User: The target is archease from a Euryarchaeota archaeon.

Target sequence: MRYEEIEHTADVGIRAYGRDLDELFVNAAEGMFSLIADLSEVKPVGEIEVRLQGDDLPTLFLRWLGELLYIHETQRFLFSSFDVHVVGRSLEGHARGEAIDKDRHELKLVIKAVTRHGLTVDPEKGIAEVIFDI

Starting nanobody: QVQLQESGGGLVQSGGSLRLSCAASRNIRAFYNAGWYRQAPGNQRELVASISWTGTVLYVDSVKGRFTISRDIAENTVYLQMNSLNPEDTAVYYCKGFDRENGEDSEYWGKGTQVTVSS

Modelled complex:
């Protein structure tokens, strides 16, 4: 299992699984965008390159998801594949997708923010959890 | 009222280079998030490249490796360096700025600059 949806009050979240930090960050991003849209219709014809740092691992995770969400909102872009390399408190990542096409893409949930509520990143257990504001 | 002004367009031969600039009329945060779009005759306006608040850059595959977006926040200017141009790059290029102030989102568009690439 790569990720699963979790319930929290009136909001929604995900629990991501991975054998290492790279996999956790990738699977979390895929899980977040699976809530936003049907990713099977998102062609990987554009790419971002992301370089981020955080004071700690949960902050780095939050910044990873937050940057993707922000680009989605401001550039009207959907991501369907992800690649991440985490070293210490730094991340180099890529995400691929395309501009939103109202005729092809089925949008589902609008995520307003990635929150710190219940935010956990536990590489020893191979899980990460995050709640989204909708 | 913020105004965006593009410059640097023109006529260039295939394989050539151009550098587009987009400047804001006032000091604002419009270029913390900025993008370049283009529109060829008979087509819809399409995203070419963007740069986010954190400096993350996005390129569509048709320009990746040939175009470079950058910005100078202190000068309120965003740039598009276009190398290895081909006739398919012929279009009007528009710059877009995005600003969020007092919880309000604003988009700003330039008037466009023509880029024509001849064979």
């Amino acid at each position: 299992m790569r990720y699963e949806e979790i319930e929290h009050t009136a909001d929604v979240g995900i629990r991501a699984y991975g054998r290492d930090l790279d996999e956790l960050f990738v699977n979390a991003a895929e899980g977040m965008f699976s809530l936003i849209a049907d990713l099977s219709e998102v062609k990987p014809v554009g790419e971002i390159e992301v370089r981020l740092q955080g004071d700690d691992l949960p902050t780095l995770f939050l910044r990873w998801l937050g940057e993707l969400l922000y680009i989605h909102e401001t550039q009207r872009f959907l991501f369907s594949s992800f690649d991440v390399h985490v070293v210490g408190r730094s991340l180099e990542g890529h995400a691929r997708g395309e501009a939103i096409d109202k005729d092809r893409h089925e949008l589902k949930l609008v995520i307003k923010a990635v929150t710190r509520h219940g935010l956990t990143v536990d590489p020893e257990k191979g899980i990460a959890e995050v709640i989204f504001d909708i | 009222q913020v105004q965006l002004q593009e410059s640097g367009g023109g006529l260039v031969q295939s394989g050539g280079s151009l550098r587009l600039s987009c400047a804001a009329s006032r000091n604002i945060r419009a270029f913390y998030n900025a993008g370049w779009y283009r529109q060829a005759p008979g087509n819809q306006r399409e995203l070419v490249a963007s740069i986010s608040w954190t400096g993350t850059v996005l390129y569509v595959d048709s320009v990746k490796g040939r175009f470079t977006i950058s910005r100078d926040i202190a000068e309120n200017t965003v740039y598009l360096q276009m190398n290895s141009l081909n006739p398919e790059d012929t279009a009007v290029y528009y710059c877009k700025g995005f600003d969020r102030e007092n919880g309000e989102d604003s988009e700003y568009w330039g008037k466009g600059t023509q880029v024509t690439v001849s064979s």

Advisor: The structures and binding effects that follow, however plausible, are computed rather than measured.

User: The first mutant changes the binder's Asn33 to Leu in CDR1, and Trp53 to Leu, Val57 to Met and Leu58 to Arg in CDR2. Asn33 rests against target Tyr70, which Trp53 grazes. Val57 skims target strand residues 47 to 49, and Leu58 nestles against target Ile48 and Phe77. With these mutations, would the binder hold on more firmly?

Advisor: No, it is predicted to hold far less firmly, and no reliable binding pose emerges. Putting charged arginine against two hydrophobic target residues is a plausible cause, though four simultaneous mutations leave the blame uncertain.

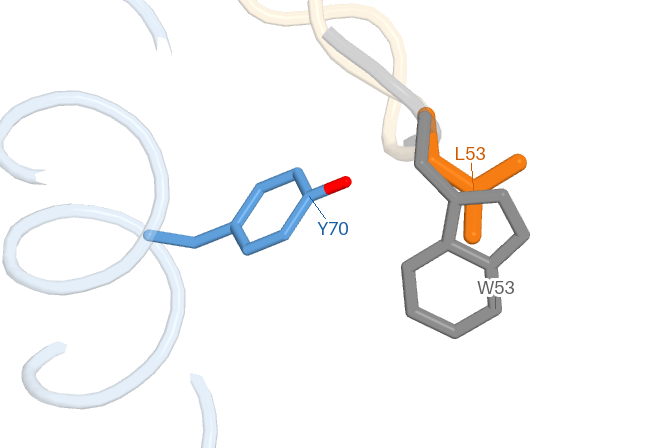
Binder Trp53 to Leu is overlaid on the earlier pose near target Tyr70, with the old side chain gray, the new orange and the target blue. Each close-up shows one of several predicted models, with close polar atoms joined by dashes; only those that persist from model to model count as bonds in the text.

User: Next come Leu58 to His and, in CDR3, Lys96 to Asp. Leu58 covers that hydrophobic patch, and Lys96 hydrogen-bonds to the backbone of target Thr74. True or false: compared with the starting design, binding changes very little.

Advisor: False; predicted binding deteriorates sharply, with no dependable pose. Histidine is more polar than leucine, and aspartate cannot donate lysine's hydrogen bond, so either could be responsible.

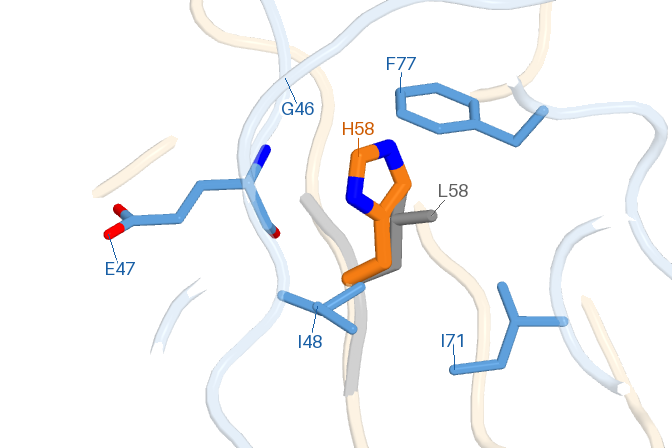
Leu58 to His is overlaid on the earlier pose near target Ile48, Ile71 and Phe77.

User: Consider Tyr32 to Ala in CDR1 with Val57 to Leu. Tyr32 has no lasting target contact, and Val57 only brushes the target strand. Could these cost the binder some grip?

Advisor: No, the modelled grip tightens, and this mutant becomes the incumbent. Ala32 makes no lasting contact either, and Leu57 brushes the same residues, so the contacts do not explain the gain.

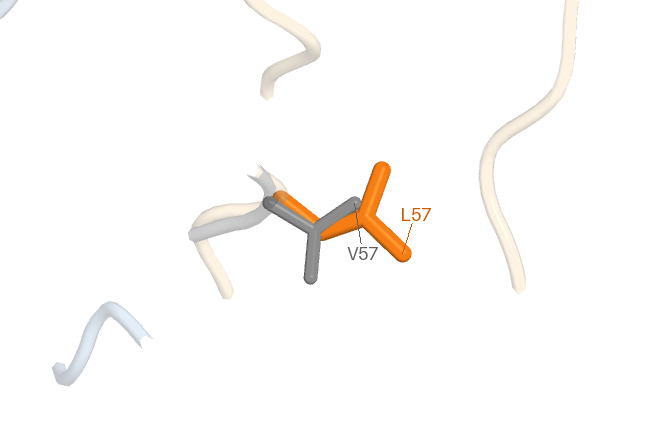
Binder Val57 to Leu is shown in close-up.

User: Take Asn33 to His and Gly35 to Met in CDR1. In the incumbent, Asn33 touches target Tyr70 and hydrogen-bonds to target Thr74 and Gln75, while Gly35 just reaches that glutamine. Does this pair sacrifice binding strength?

Advisor: Yes, predicted strength falls. His33 hydrogen-bonds to target Tyr70, while Met35 presses against target Gln75 and binder Ser50 bonds to it. However, position 33 loses its former hydrogen bonds, as do binder Tyr37 with target Gln75 and binder Lys96 with target Thr74. The added bulk probably disturbs this polar network.

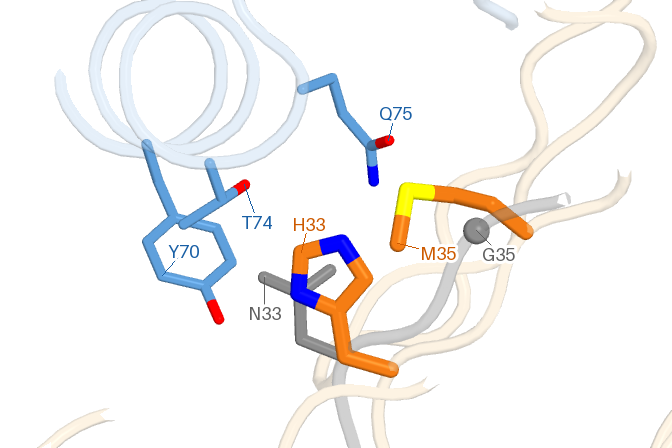
Asn33 to His and Gly35 to Met appear with target Tyr70, Thr74 and Gln75.

User: Ser52 to Gly in CDR2 and Arg100 to Thr in CDR3 replace, respectively, a hydrogen-bond partner of target Glu67 and a salt-bridge partner of target Glu73. Suppose I say they would impair recognition. True?

Advisor: True, recognition is expected to suffer. Gly52 makes no persistent contact, and Thr100 merely grazes target Tyr70. Releasing both glutamates probably accounts for the decline, though their shares cannot be separated.

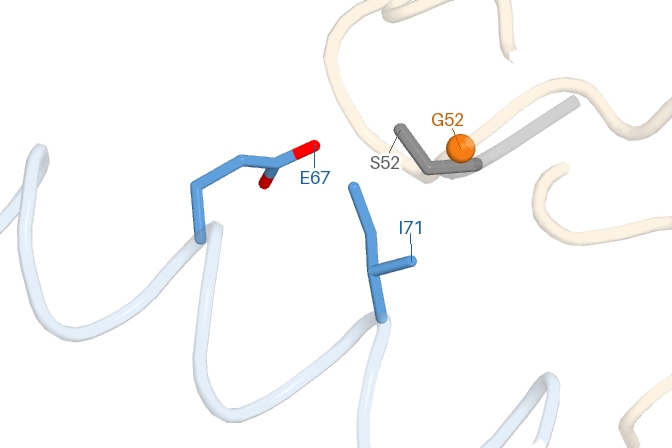
Ser52 to Gly appears with target Glu67 and Ile71.

User: What about Asn33 to Leu with Phe98 to Val in CDR3? Asn33 bonds to target Thr74 and Gln75, and Phe98 leans on that threonine. Would this mutant hold the target more firmly?

Advisor: No, less firmly, according to the prediction. Both new residues touch target Thr74, and binder Leu57 gains a backbone bond to target Glu49. But Leu33 lacks asparagine's hydrogen bonds and leaves target Tyr70, while binder Thr56 leaves target Ile71. This particular combination may fit the target helix less snugly.

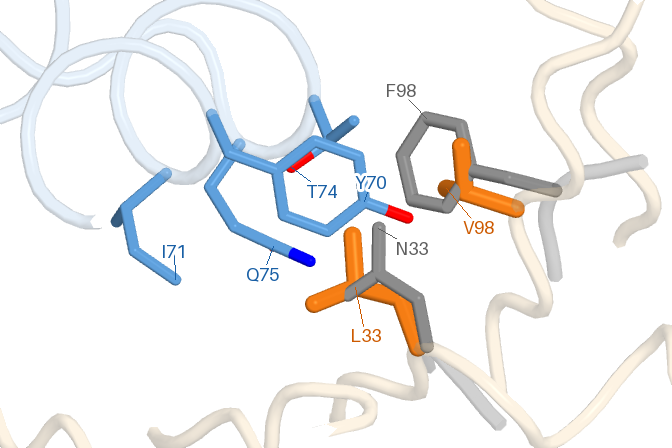
Asn33 to Leu and Phe98 to Val appear with target Tyr70, Ile71, Thr74 and Gln75.

User: Now Leu57 to Ile and Tyr59 to Pro, in CDR2. Leu57 lightly touches the target strand, and Tyr59 pairs backbone to backbone with target Glu47. Could these loosen the grip?

Advisor: Yes, the computed grip loosens greatly, and the binder has no convincing placement. Proline lacks a backbone amide hydrogen and fits strands poorly, so it likely breaks the pairing, although isoleucine may contribute.

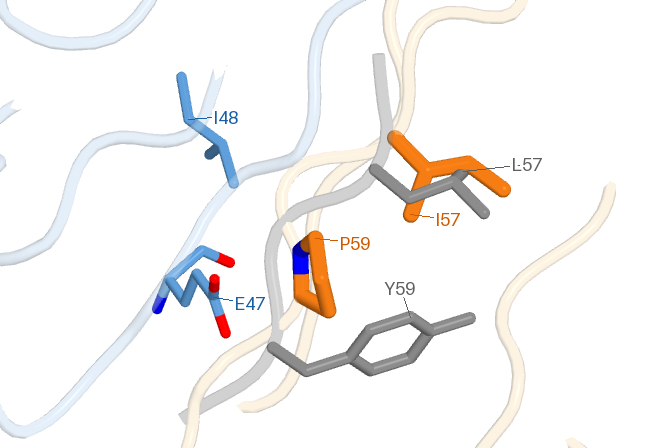
Tyr59 to Pro and Leu57 to Ile are overlaid on the earlier pose near target Glu47 and Ile48.

User: Leu57 to Asn and Leu58 to Ile alter the light strand contact and the contact with target Ile48 and Phe77. Do they sacrifice strength?

Advisor: Yes, a great deal of predicted strength, leaving no trustworthy pose. Isoleucine is hydrophobic too but branches nearer the backbone, so shape may matter at position 58. Asparagine could also weaken the binder's strand.

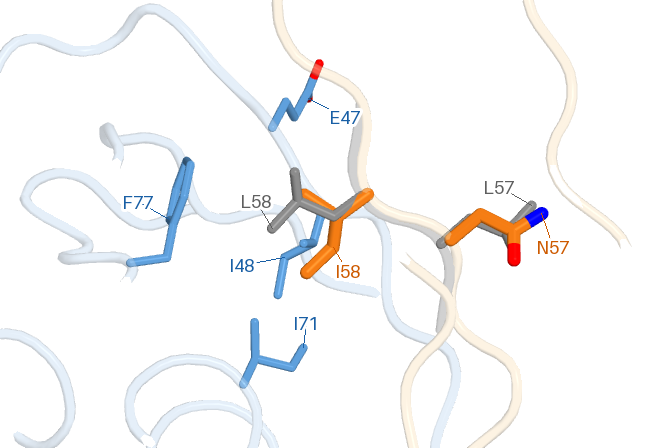
Leu58 to Ile and Leu57 to Asn are overlaid on the earlier pose near target Glu47, Ile48 and Phe77.

User: Leu58 to Phe changes the residue on that same patch, and Arg100 to Ser changes the partner of target Glu73. The claim is that recognition would be impaired. True?

Advisor: True, and severely in the prediction. Phe58 keeps the patch contacts and also reaches target Gly46 and Glu47, while Ser100 forms no salt bridge. Binder Ile51 gains a bond to target Gln75, but binder Tyr37 loses one, and binder Asn33 loses its contact with target Tyr70 and its bond to target Thr74. The larger ring may shift the binder out of its best fit.

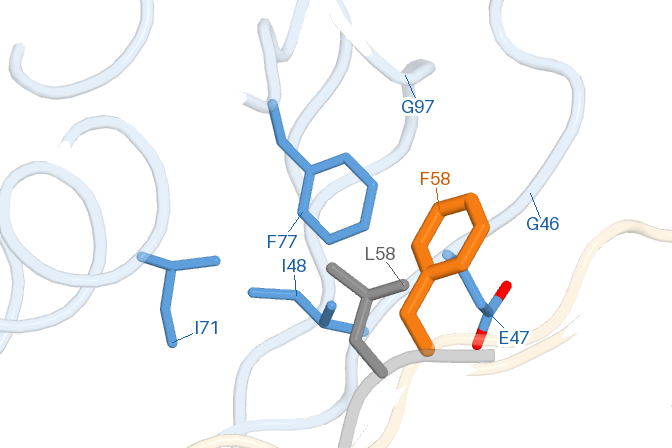
Leu58 to Phe appears with target Gly46, Glu47, Ile48 and Phe77.

User: Next are Ser50 to Arg in CDR2 and Arg100 to Phe. Ser50 sits against target Gln75, and Arg100 pairs with target Glu73. Would the binder hold on more firmly with these?

Advisor: No, the expected hold is far weaker, and no clear pose is found. Arginine may be too large for serine's space, and phenylalanine cannot make the salt bridge.

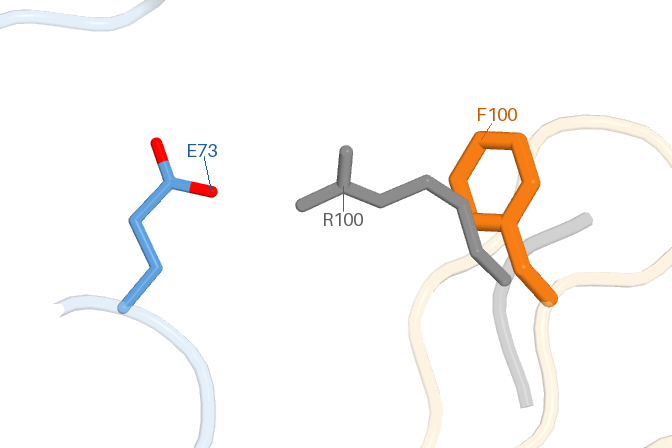
Arg100 to Phe is overlaid on the earlier pose near target Glu73.

User: Another mutant combines Asn33 to Leu, Thr54 to Gln in CDR2, Leu57 to Thr and Glu107 to Asp in CDR3. Asn33 bonds to target Thr74 and Gln75, Thr54 bonds to target Glu67, Leu57 skims the strand, and Glu107 has no stable partner in the incumbent. True or false: binding changes very little.

Advisor: False; predicted binding improves, and all four carry forward. Gln54 hydrogen-bonds to both target Arg63 and Glu67, Thr57 makes a backbone bond with target Glu49, and Asp107 forms a salt bridge with target Arg76. Leu33 lies against target Tyr70, Thr74 and Gln75, so asparagine's bonds appear dispensable here. Glutamine's longer reach may help, but no mutation is isolated.

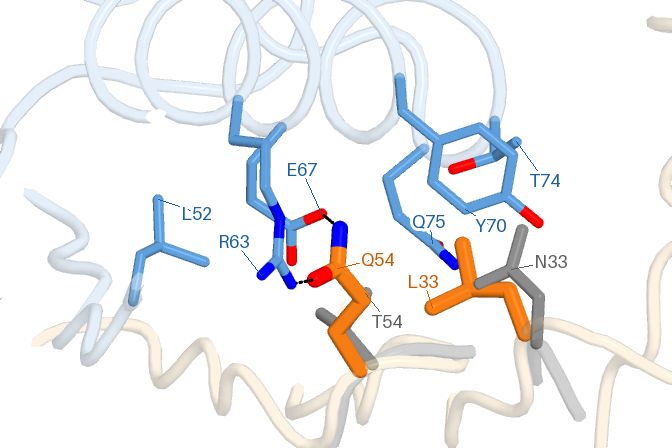
Asn33 to Leu and Thr54 to Gln appear with target Arg63, Glu67, Tyr70, Thr74 and Gln75.

User: Take Gln54 to Gly and Arg100 to Ile. Gln54 spans target Arg63 and Glu67, while Arg100 now only grazes target Tyr70. Could these cost some grip?

Advisor: Yes, the modelled grip loosens drastically, without a credible pose. Glycine removes the side chain linking two helix residues and makes the loop more flexible, which seems the likelier cause.

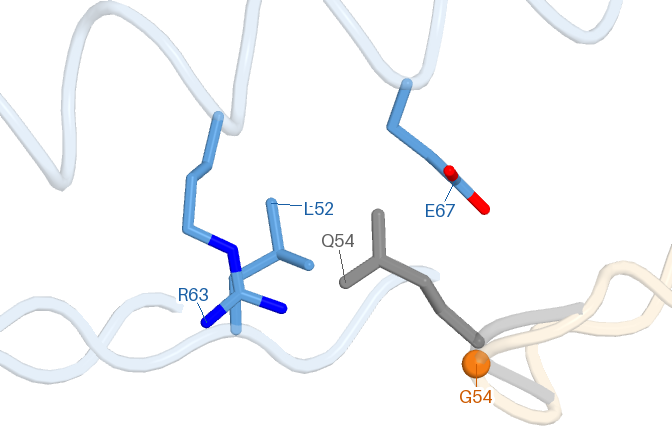
Gln54 to Gly is overlaid on the earlier pose near target Leu52, Arg63 and Glu67.

User: Consider Thr56 to Ser in CDR2 and Asp105 to Leu in CDR3. Thr56 touches target Ile48, Val50 and Ile71 and bonds to target Glu67, whereas Asp105 has no regular contact. Does this sacrifice strength?

Advisor: No, computed strength improves, giving a new incumbent. Ser56 keeps those contacts except target Ile71, and Leu105 settles against target Glu73, although binder Asp107 loses its salt bridge. Replacing a negative charge near a glutamate with a packing side chain may help, but the credit belongs to the pair.

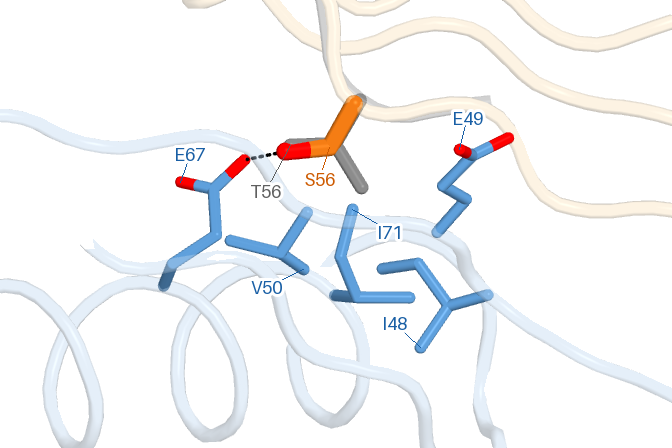
Thr56 to Ser appears with target Ile48, Val50, Glu67 and Ile71.

User: Now Ser56 to Thr with Leu58 to Asn. Ser56 bonds to target Glu67, and Leu58 contacts target Ile48, Phe77 and Phe79. Is it true that these would impair recognition?

Advisor: True, predicted recognition is badly impaired, and the pose becomes uncertain. Threonine at 56 is present in earlier incumbents, so suspicion falls on polar asparagine facing the hydrophobic patch.

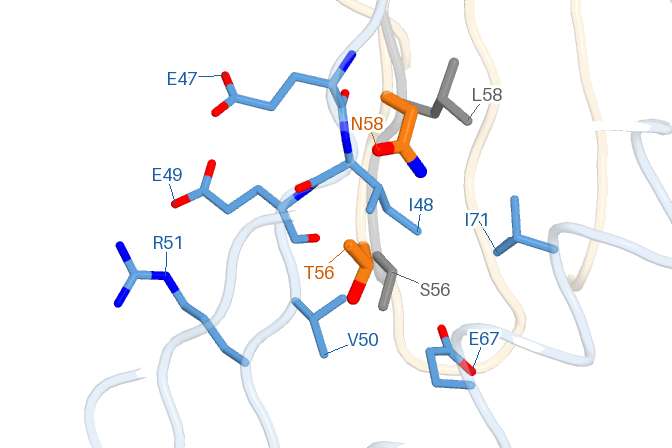
Ser56 to Thr and Leu58 to Asn are overlaid on the earlier pose near target Ile48, Val50, Glu67 and Ile71.

User: What about Trp53 to Asp and Thr57 to Leu? Trp53 brushes target Tyr70, and Thr57's backbone pairs with target Glu49. Would the binder hold more firmly?

Advisor: Yes, more firmly in the prediction, and both join the incumbent. Leu57 retains the backbone bond. Yet Asp53 sits near the like-charged target Glu67, and binder Gln54 loses its bond to that glutamate, so the contacts leave the gain unexplained. Leu57 also features in an earlier improvement, hinting that it suits this strand.

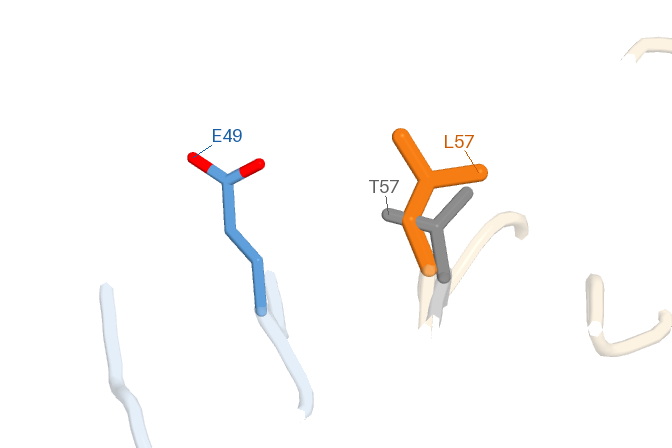
Thr57 to Leu appears with target Glu49.

User: Next are Leu57 to Lys and Phe98 to Gln. Leu57 pairs with target Glu49, and Phe98 lies against target Tyr70 and Thr74. True or false: binding hardly differs from the incumbent's.

Advisor: False; modelled binding deteriorates greatly, despite some new contacts elsewhere. Lys57 keeps the backbone bond but gains no salt bridge, and Gln98 keeps target Thr74 while losing target Tyr70. Long polar side chains may suit one or both sites poorly.

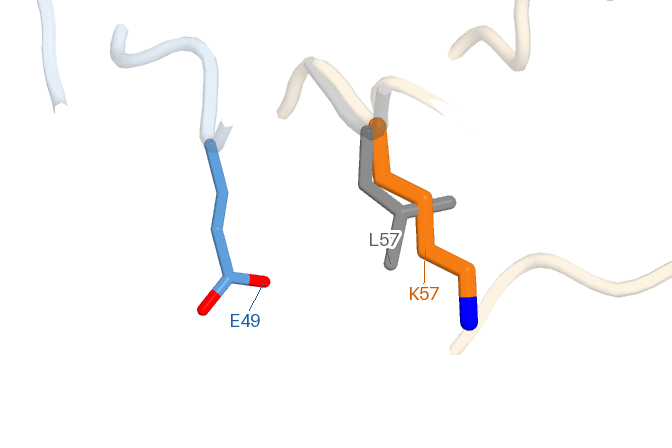
Leu57 to Lys appears with target Glu49.

User: Phe98 to Val and Arg100 to Ile replace that same ring and an arginine again paired with target Glu73. Could they cost some grip?

Advisor: No, the predicted grip stays about as before, and the incumbent remains. Val98 still touches target Thr74, Ile100 meets target Tyr70, and binder Leu33 gains contact with target Gln75. The new packing may offset the lost ring and salt bridge.

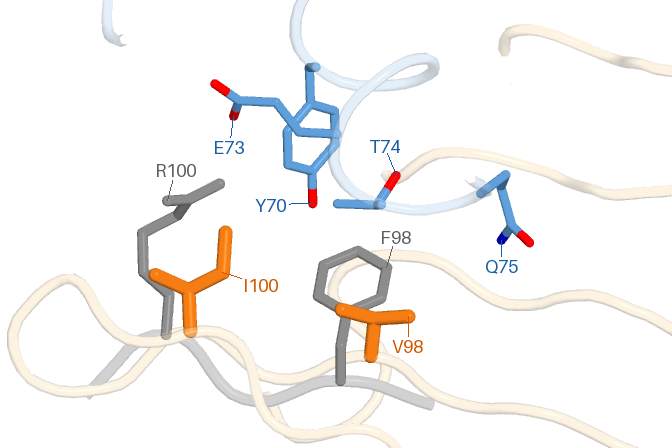
Phe98 to Val and Arg100 to Ile appear with target Tyr70, Glu73, Thr74 and Gln75.

User: Which design is best overall?

Advisor: The incumbent, predicted to bind far better than the start. It carries Tyr32 to Ala, Asn33 to Leu, Trp53 to Asp, Thr54 to Gln, Thr56 to Ser, Val57 to Leu, Asp105 to Leu and Glu107 to Asp.

Final sequence: QVQLQESGGGLVQSGGSLRLSCAASRNIRAFALAGWYRQAPGNQRELVASISDQGSLLYVDSVKGRFTISRDIAENTVYLQMNSLNPEDTAVYYCKGFDRENGELSDYWGKGTQVTVSS

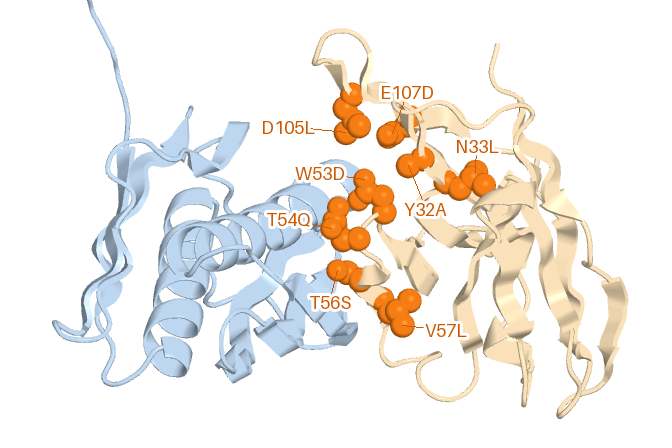
The final complex shows the target in pale blue, the binder in pale orange and the changed side chains as orange spheres.

User: What does this target want from a binder?

Advisor: The predictions favor backbone pairing of binder positions 57, 59 and 61 with target Glu49, Glu47 and Val45, with binder Lys64 adding a salt bridge to target Glu47. They also favor binder Leu58 against target Ile48 and Phe77. Every mutant replacing it fares far worse, though each carries other mutations too.

Along the target helix, they favor small hydrogen-bonding side chains at binder 52 and 56 for target Glu67, and a longer polar one at 54 to reach target Arg63. Hydrophobic residues at binder 33, 98 and 105 suit the target surface from Tyr70 to Gln75, with binder Tyr37 and Lys96 supplying hydrogen bonds. Binder Arg100's salt bridge appears replaceable.

With the caution that mutations always come in combination, the predictions argue against proline at binder 59, glycine at 52 or 54, bulk at 35 or 50, aspartate at 96, and lysine at 57 together with glutamine at 98.